The binder covers a surface of a Rieske domain-containing protein from Hyphomicrobiales, made mostly of strands and loops, where nonpolar side chains lie among charged ones. Every structure and binding outcome described here was computed, and none was measured.

Target sequence: MSEQVPVCRSDELKEGAVRVCTIGDVEIGIIRHNGGCHAYKNVCPHQGGPVCEGVRMPQVEDVIDENGLFVCQKFNENDMHIVCPWHGYEFHIESGEHVIDPKVRLKKYDVVEREGQIYVAI

Starting minibinder, 67 residues: RHYREFKIRFGKIKDPEIERFAREVFLEAMDKGYSLRQSVIITLRNVRMEYGLTYREFEEYGLFAKN

Modelled complex:
Amino acid sequence: MSEQVPVCRSDELKEGAVRVCTIGDVEIGIIRHNGGCHAYKNVCPHQGGPVCEGVRMPQVEDVIDENGLFVCQKFNENDMHIVCPWHGYEFHIESGEHVIDPKVRLKKYDVVEREGQIYVAI
Amino acid sequence: RHYREFKIRFGKIKDPEIERFAREVFLEAMDKGYSLRQSVIITLRNVRMEYGLTYREFEEYGLFAKN
């Protein structure tokens, strides 16, 4: 851990919100999810889109009836994704791993919360 | 053929403008070779961004309506 850079107060980042900051040459998005914080480089590994500025959306699942016929789509809210705005790549919000190929992932940074302040470790 | 998949998944969208937009996005994604899953996600994301919807509003607008 070379440096902890202050980003904002803990109470300024509400559940489900994202804060994008620039630290040196790097744009980093910090996301509040289920009380915790997750920080990712704001660059999609596919083609460089601003992934942290995309939508957060739960896993979309098909609902199939007892006869095997499609009924509708629904969300599984236990499985939240970050969806890149450019090509719709989905990443698990807590790990940054691509939902289909876990060898593809967002660059993750450690977050430290102490004394009501959020820091990102560069 | 792609239009049939669109109607199955999005045929109950209540707003005609949203339906036309979603149709154009979905068919273009399918034509570009995205999988059905990816095309659905791209469509939902684009509808959210264009019309300012939260994902919890989807049922209200018919995006997750039963076909």

## Round 1: R9Q/Y34M/Q38Y

With R9Q/Y34M/Q38Y, the binder's predicted hold on the target loosened greatly. Binder R9, in helix 1, had formed a salt bridge with target D62 and rested against F70, while binder Y34 and Q38 only grazed the region around target H87. The variant could not be placed reliably. Losing the charge pair is a plausible cause, though it was not isolated.

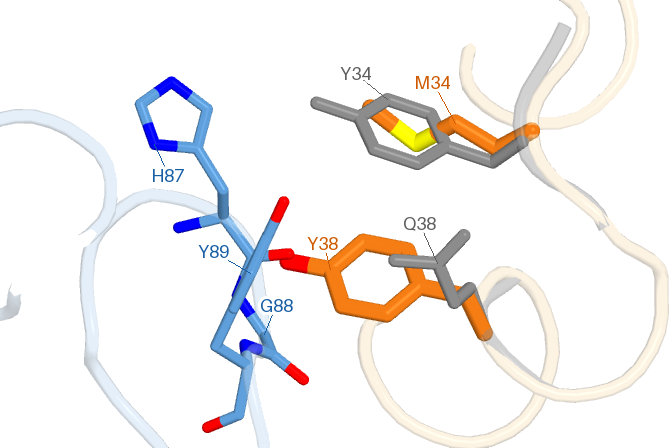
Q38Y and Y34M, overlaid on the earlier pose near target H87, G88 and Y89, with old side chains gray, new ones orange and target residues blue. Each close-up shows one of several predicted models, with close polar atoms joined by dashes; the text goes by what most predictions agree on, which may be fewer bonds.

## Round 2: L44Y/Y55V/R56N

L44Y/Y55V/R56N appeared highly detrimental to predicted binding. Binder L44, in helix 3, had touched target M57. In helix 4, Y55 had lain against target P58, F75 and M80 and hydrogen-bonded to E77, which also paired with binder R56. No convincing pose remained, perhaps because valine and asparagine could not supply that broad ring and positive charge.

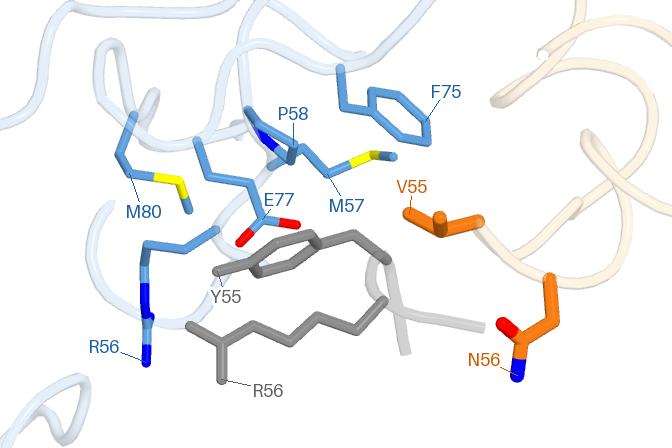
Y55V and R56N beside target P58, F75, E77 and M80.

## Round 3: R37F/R45Q/F58R

The R37F/R45Q/F58R variant probably bound far worse, judging by the prediction, and its placement was uncertain. In helix 3, R37 had made polar contacts with target Q59, V60 and E90, and binder R45 with the target backbone at C84 and P85. Binder F58 had met target M57 and F75. Putting a ring among polar partners and a charge among nonpolar ones may both have hurt.

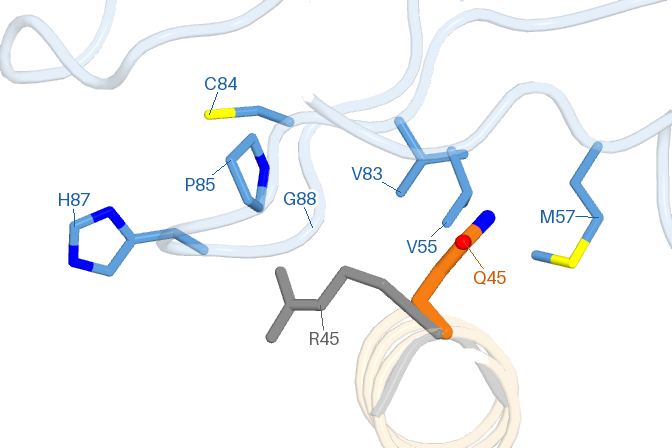
R45Q, overlaid on the earlier pose near target V55, C84 and P85.

## Round 4: I42Q

All told, the I42Q variant was predicted to bind more weakly. Binder I42, in helix 3, had leaned on the ring of target H87, and glutamine gave no dependable pose. This suggests that the contact prefers a nonpolar side chain.

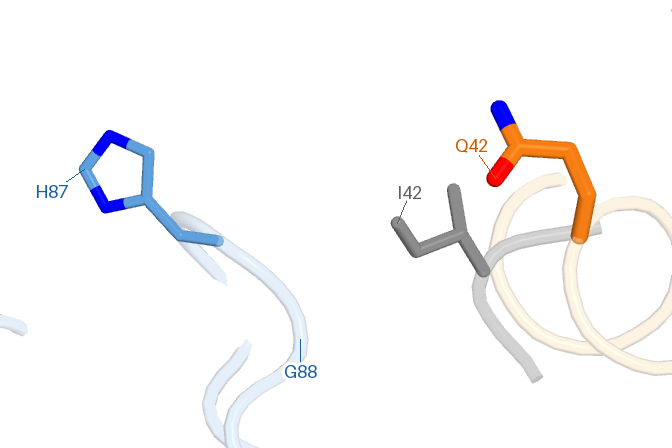
I42Q beside target H87 and G88.

## Round 5: R45A

With R45A, the modelled hold tightened, and this became the best design so far. Alanine gave up the arginine's hydrogen bonds to the backbone of target C84 and P85, and only brushed V55 and V83. Elsewhere, binder Y34 gained a hydrogen bond to target H87, while binder I41 and M49 reached target G88 and G54, respectively. Removing a long side chain may have let helix 3 settle more snugly.

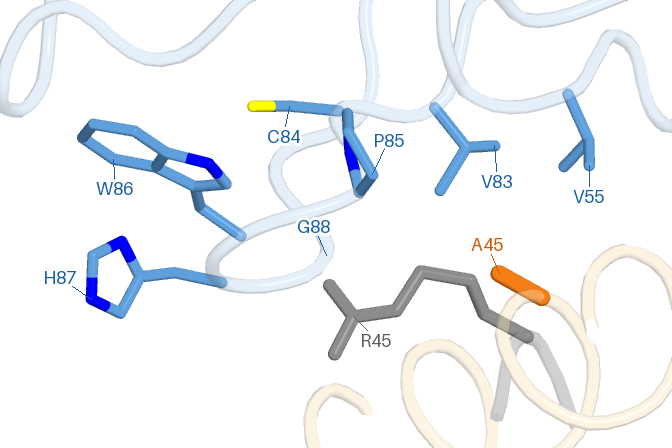
R45A facing target V55, V83, C84 and P85.

## Round 6: F58D

F58D, made on the R45A design, appeared severely detrimental to computed binding. The helix 4 phenylalanine had nestled against target M57 and F75, whereas aspartate found no lasting partner. Binder R48 also lost its hydrogen bond to the backbone of target R56, and binder M49 left target G54. A short, charged side chain presumably suited this greasy patch poorly.

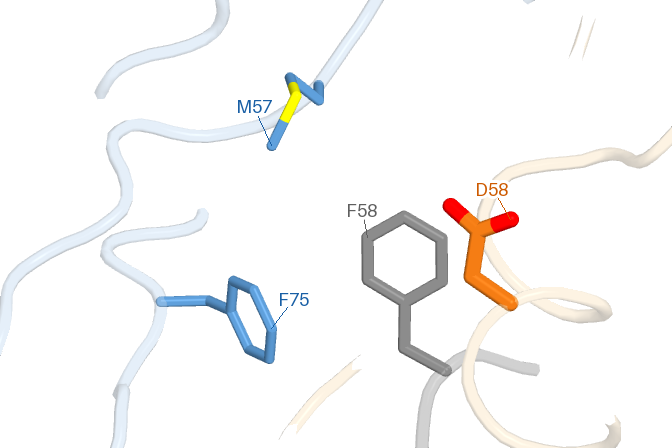
F58D beside target M57 and F75.

## Round 7: R9G

The R9G variant was expected to bind far worse, and had no reliable pose. Glycine could provide neither the salt bridge to target D62 nor the packing against F70. This single replacement showed that position 9 mattered in the model, although glycine may also have destabilized helix 1.

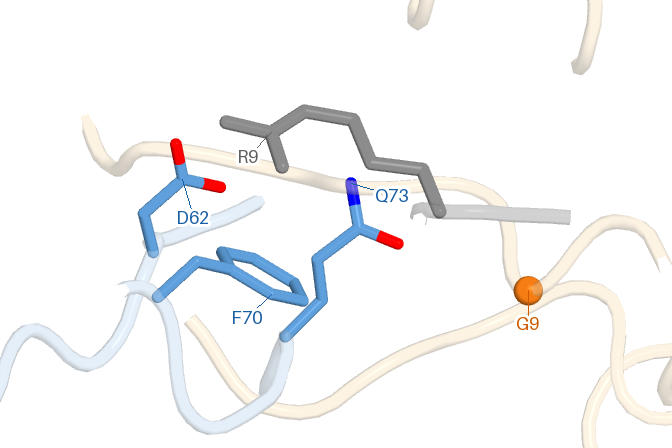
R9G, overlaid on the earlier pose near target D62, F70 and Q73.

## Round 8: F64E

Overall, the F64E variant bound much more weakly in the prediction. From a binder loop, F64 had covered target V60, Q73, K74 and F75. Glutamate left the placement unresolved, probably because a carboxylate is costly to shield from water and cannot replace an aromatic face.

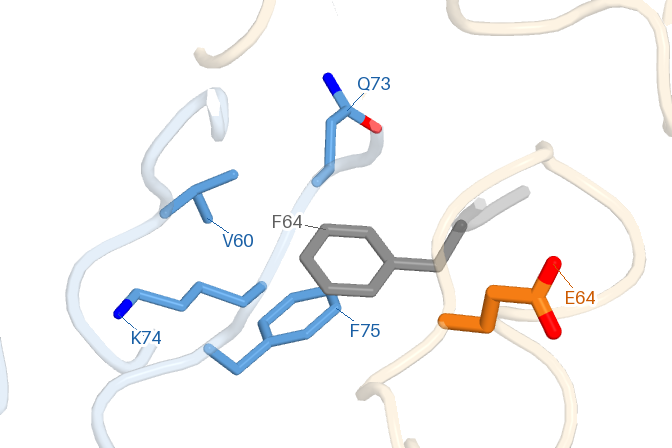
F64E beside target V60, Q73, K74 and F75.

## Round 9: R48M

With R48M, the predicted grip tightened, and the replacement was carried forward. This helix 3 position kept its packing against target V55 but lost the hydrogen bond to the backbone of target R56. Among other shifts, binder Y55 took over from F58 against target M57, and binder A65 gained a backbone hydrogen bond with target Q73. Methionine's flexible, uncharged chain may be the better neighbor for a valine.

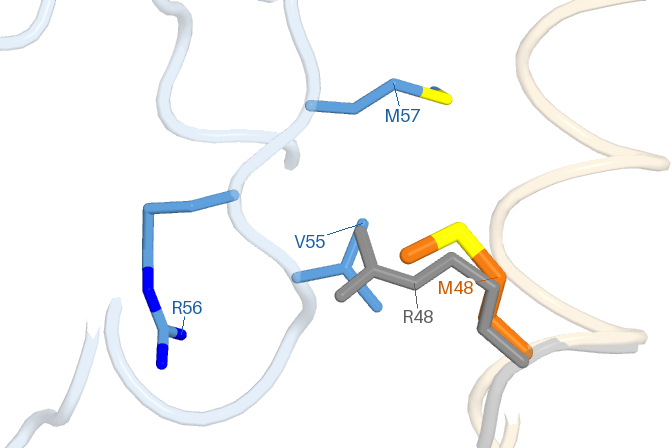
R48M beside target V55, R56 and M57.

## Round 10: A45W

A45W appeared strongly detrimental to modelled binding. Where alanine had scarcely reached the target, tryptophan contacted target V83 and the loop from P85 to G88, while binder M49 lost target P85. The added contacts evidently did not pay. As with arginine, bulk here may have kept helix 3 from seating well.

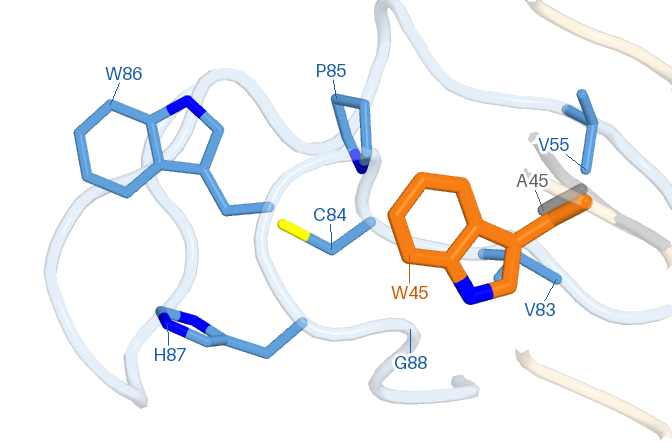
A45W against target V83, P85, W86, H87 and G88.

## Round 11: R37N/F64Y

The R37N/F64Y variant probably bound worse, according to the model. Asparagine lost the arginine's hydrogen bond to target Q59 and salt bridge to E90, as might be expected of a shorter, neutral side chain. Tyrosine kept most of the phenylalanine's partners but lost target V60, and binder R9 lost its bonds to target D62 and Q73. Either replacement could have been responsible.

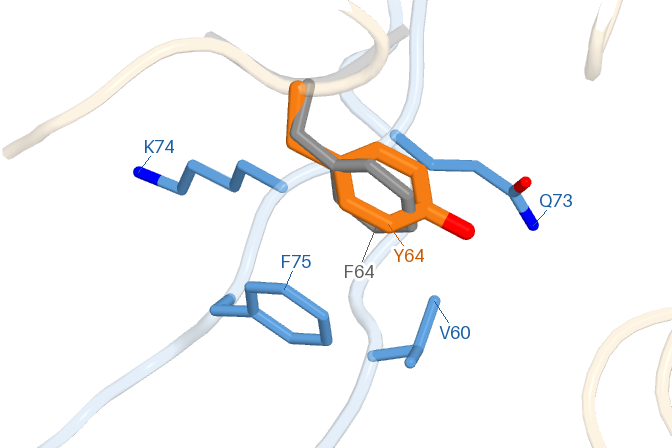
F64Y beside target V60, Q73, K74 and F75.

## Round 12: A45E/M49L/L63H

All told, the A45E/M49L/L63H variant was computed to bind more weakly. Glutamate hydrogen-bonded to the backbone of target V55 and pressed against V55, V83 and P85. Leucine kept target V55 but lost the methionine's contacts with G54 and P85, while binder position 63 stayed peripheral. A charge in nonpolar surroundings, or leucine's shorter reach, may have outweighed the new bond.

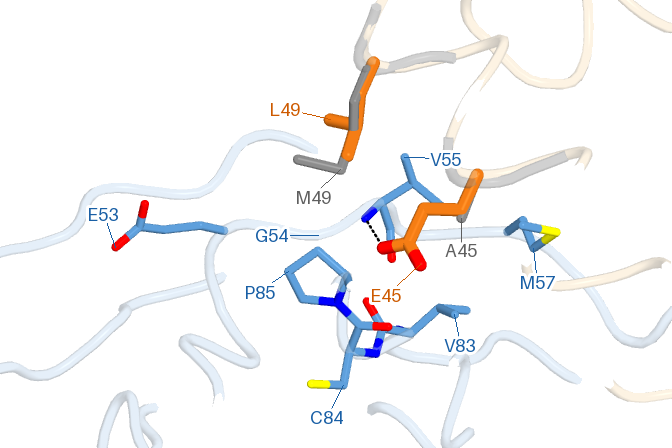
A45E and M49L near target G54, V55, V83 and P85.

## Round 13: I8K/R9G/L44E

With I8K/R9G/L44E, the predicted hold loosened sharply, leaving no trustworthy pose. Charges replaced the nonpolar contacts of binder I8 with target F70 and of binder L44 with target M57. Since R9G had already been very damaging alone, the cost of those charges remained unclear.

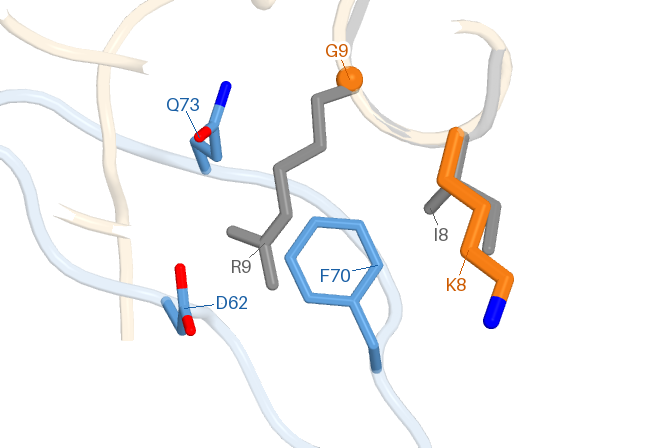
R9G and I8K, overlaid on the earlier pose near target D62, F70 and Q73.

## Round 14: F6Y/F64V

F6Y/F64V appeared detrimental to predicted binding. Binder position 6, in helix 1, made no persistent contact with either ring. Valine at 64 lost the phenylalanine's packing and merely skimmed target V71. Binder I8 and R9 also left target F70, and the salt bridge to D62 broke, suggesting that F64 had helped to position helix 1.

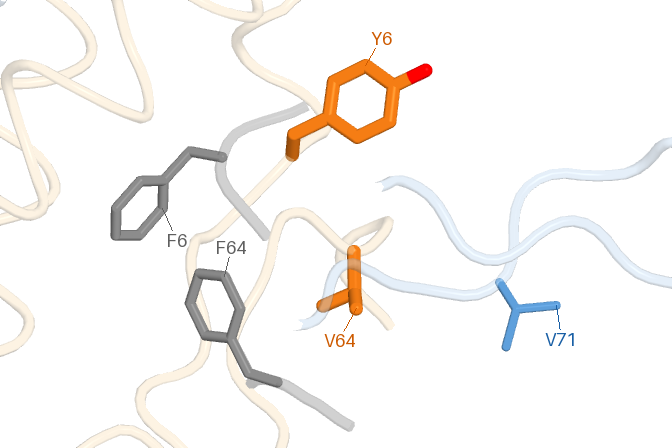
F64V and F6Y with target V71, the old binder overlaid on the new pose.

## Round 15: E59D/L63F

The E59D/L63F variant was expected to bind better and became the best design so far. Binder E59, in helix 4, had sat near target E77, and the shorter aspartate stayed clear, plausibly easing repulsion. Loop position 63 still only grazed target Q73. Binder F58 gained packing against target F75, and binder K66 against target V71 and C72, though other contacts were lost. Neither replacement can be credited alone.

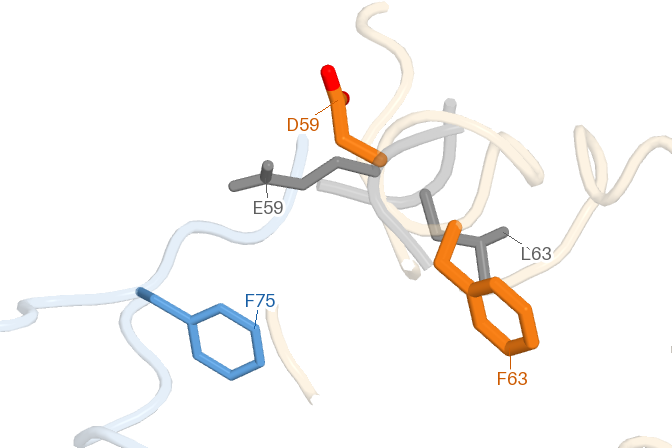
E59D and L63F with target F75.

## Round 16: M49K/K66E

On balance, the M49K/K66E variant bound more weakly in the model. Lysine at 49 kept target V55 and P85, exchanging the contact with G54 for a hydrogen bond to the backbone of E53. Glutamate at loop position 66 kept target V71 but lost C72. The new bond may not have repaid the lost packing and the cost of a charge beside nonpolar residues.

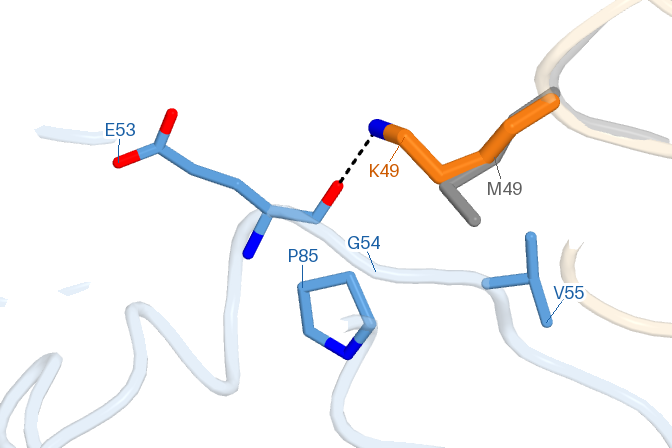
M49K beside target E53, G54, V55 and P85.

## Round 17: Q38N/I42L/R56E

With Q38N/I42L/R56E, the computed hold tightened, and all three were kept. Leucine extended the packing at 42 from target H87 to G88, and binder R37 reached target I100. However, asparagine lost the glutamine's hydrogen bond to the backbone of target H87, and target E77 lost both its salt bridge with binder position 56 and its hydrogen bond with binder Y55. Better packing may have compensated, but the contacts do not fully explain the gain.

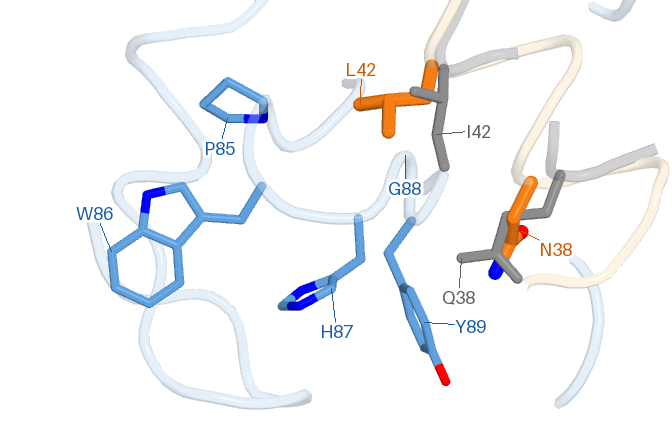
I42L and Q38N beside target H87, G88 and Y89.

## What the predictions favor

The best design overall carried Q38N/I42L/R45A/R48M/R56E/E59D/L63F. It was predicted to bind far better than the start, with a confidently modelled interface.

Final sequence: RHYREFKIRFGKIKDPEIERFAREVFLEAMDKGYSLRNSVILTLANVMMEYGLTYEEFDEYGFFAKN

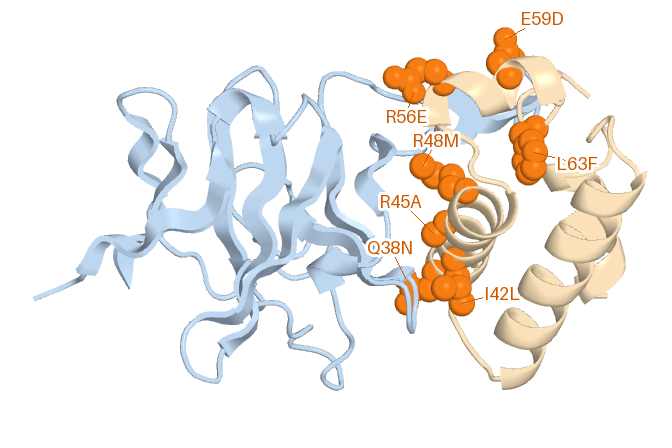
The final complex, with the target pale blue, the binder pale orange and side chains that differ from the start as orange spheres.

The predictions favor a largely nonpolar helix 3, with binder I41, L42, L44, M48 and M49 covering the target around V55, M57, V83 and the P85 to G88 loop, and a small residue at binder position 45. They favor aromatic rings at binder positions 58 and 64, and probably 55, around target F75. Binder R9 should remain to pair with target D62, and probably binder R37 with target E90, although it was never changed alone. The clearest things to avoid are bulk at 45, acids at 58 or 64, and glycine at 9. Extra hydrogen bonds deserve caution too, since predicted binding sometimes improved when one was given up and packing spread nearby.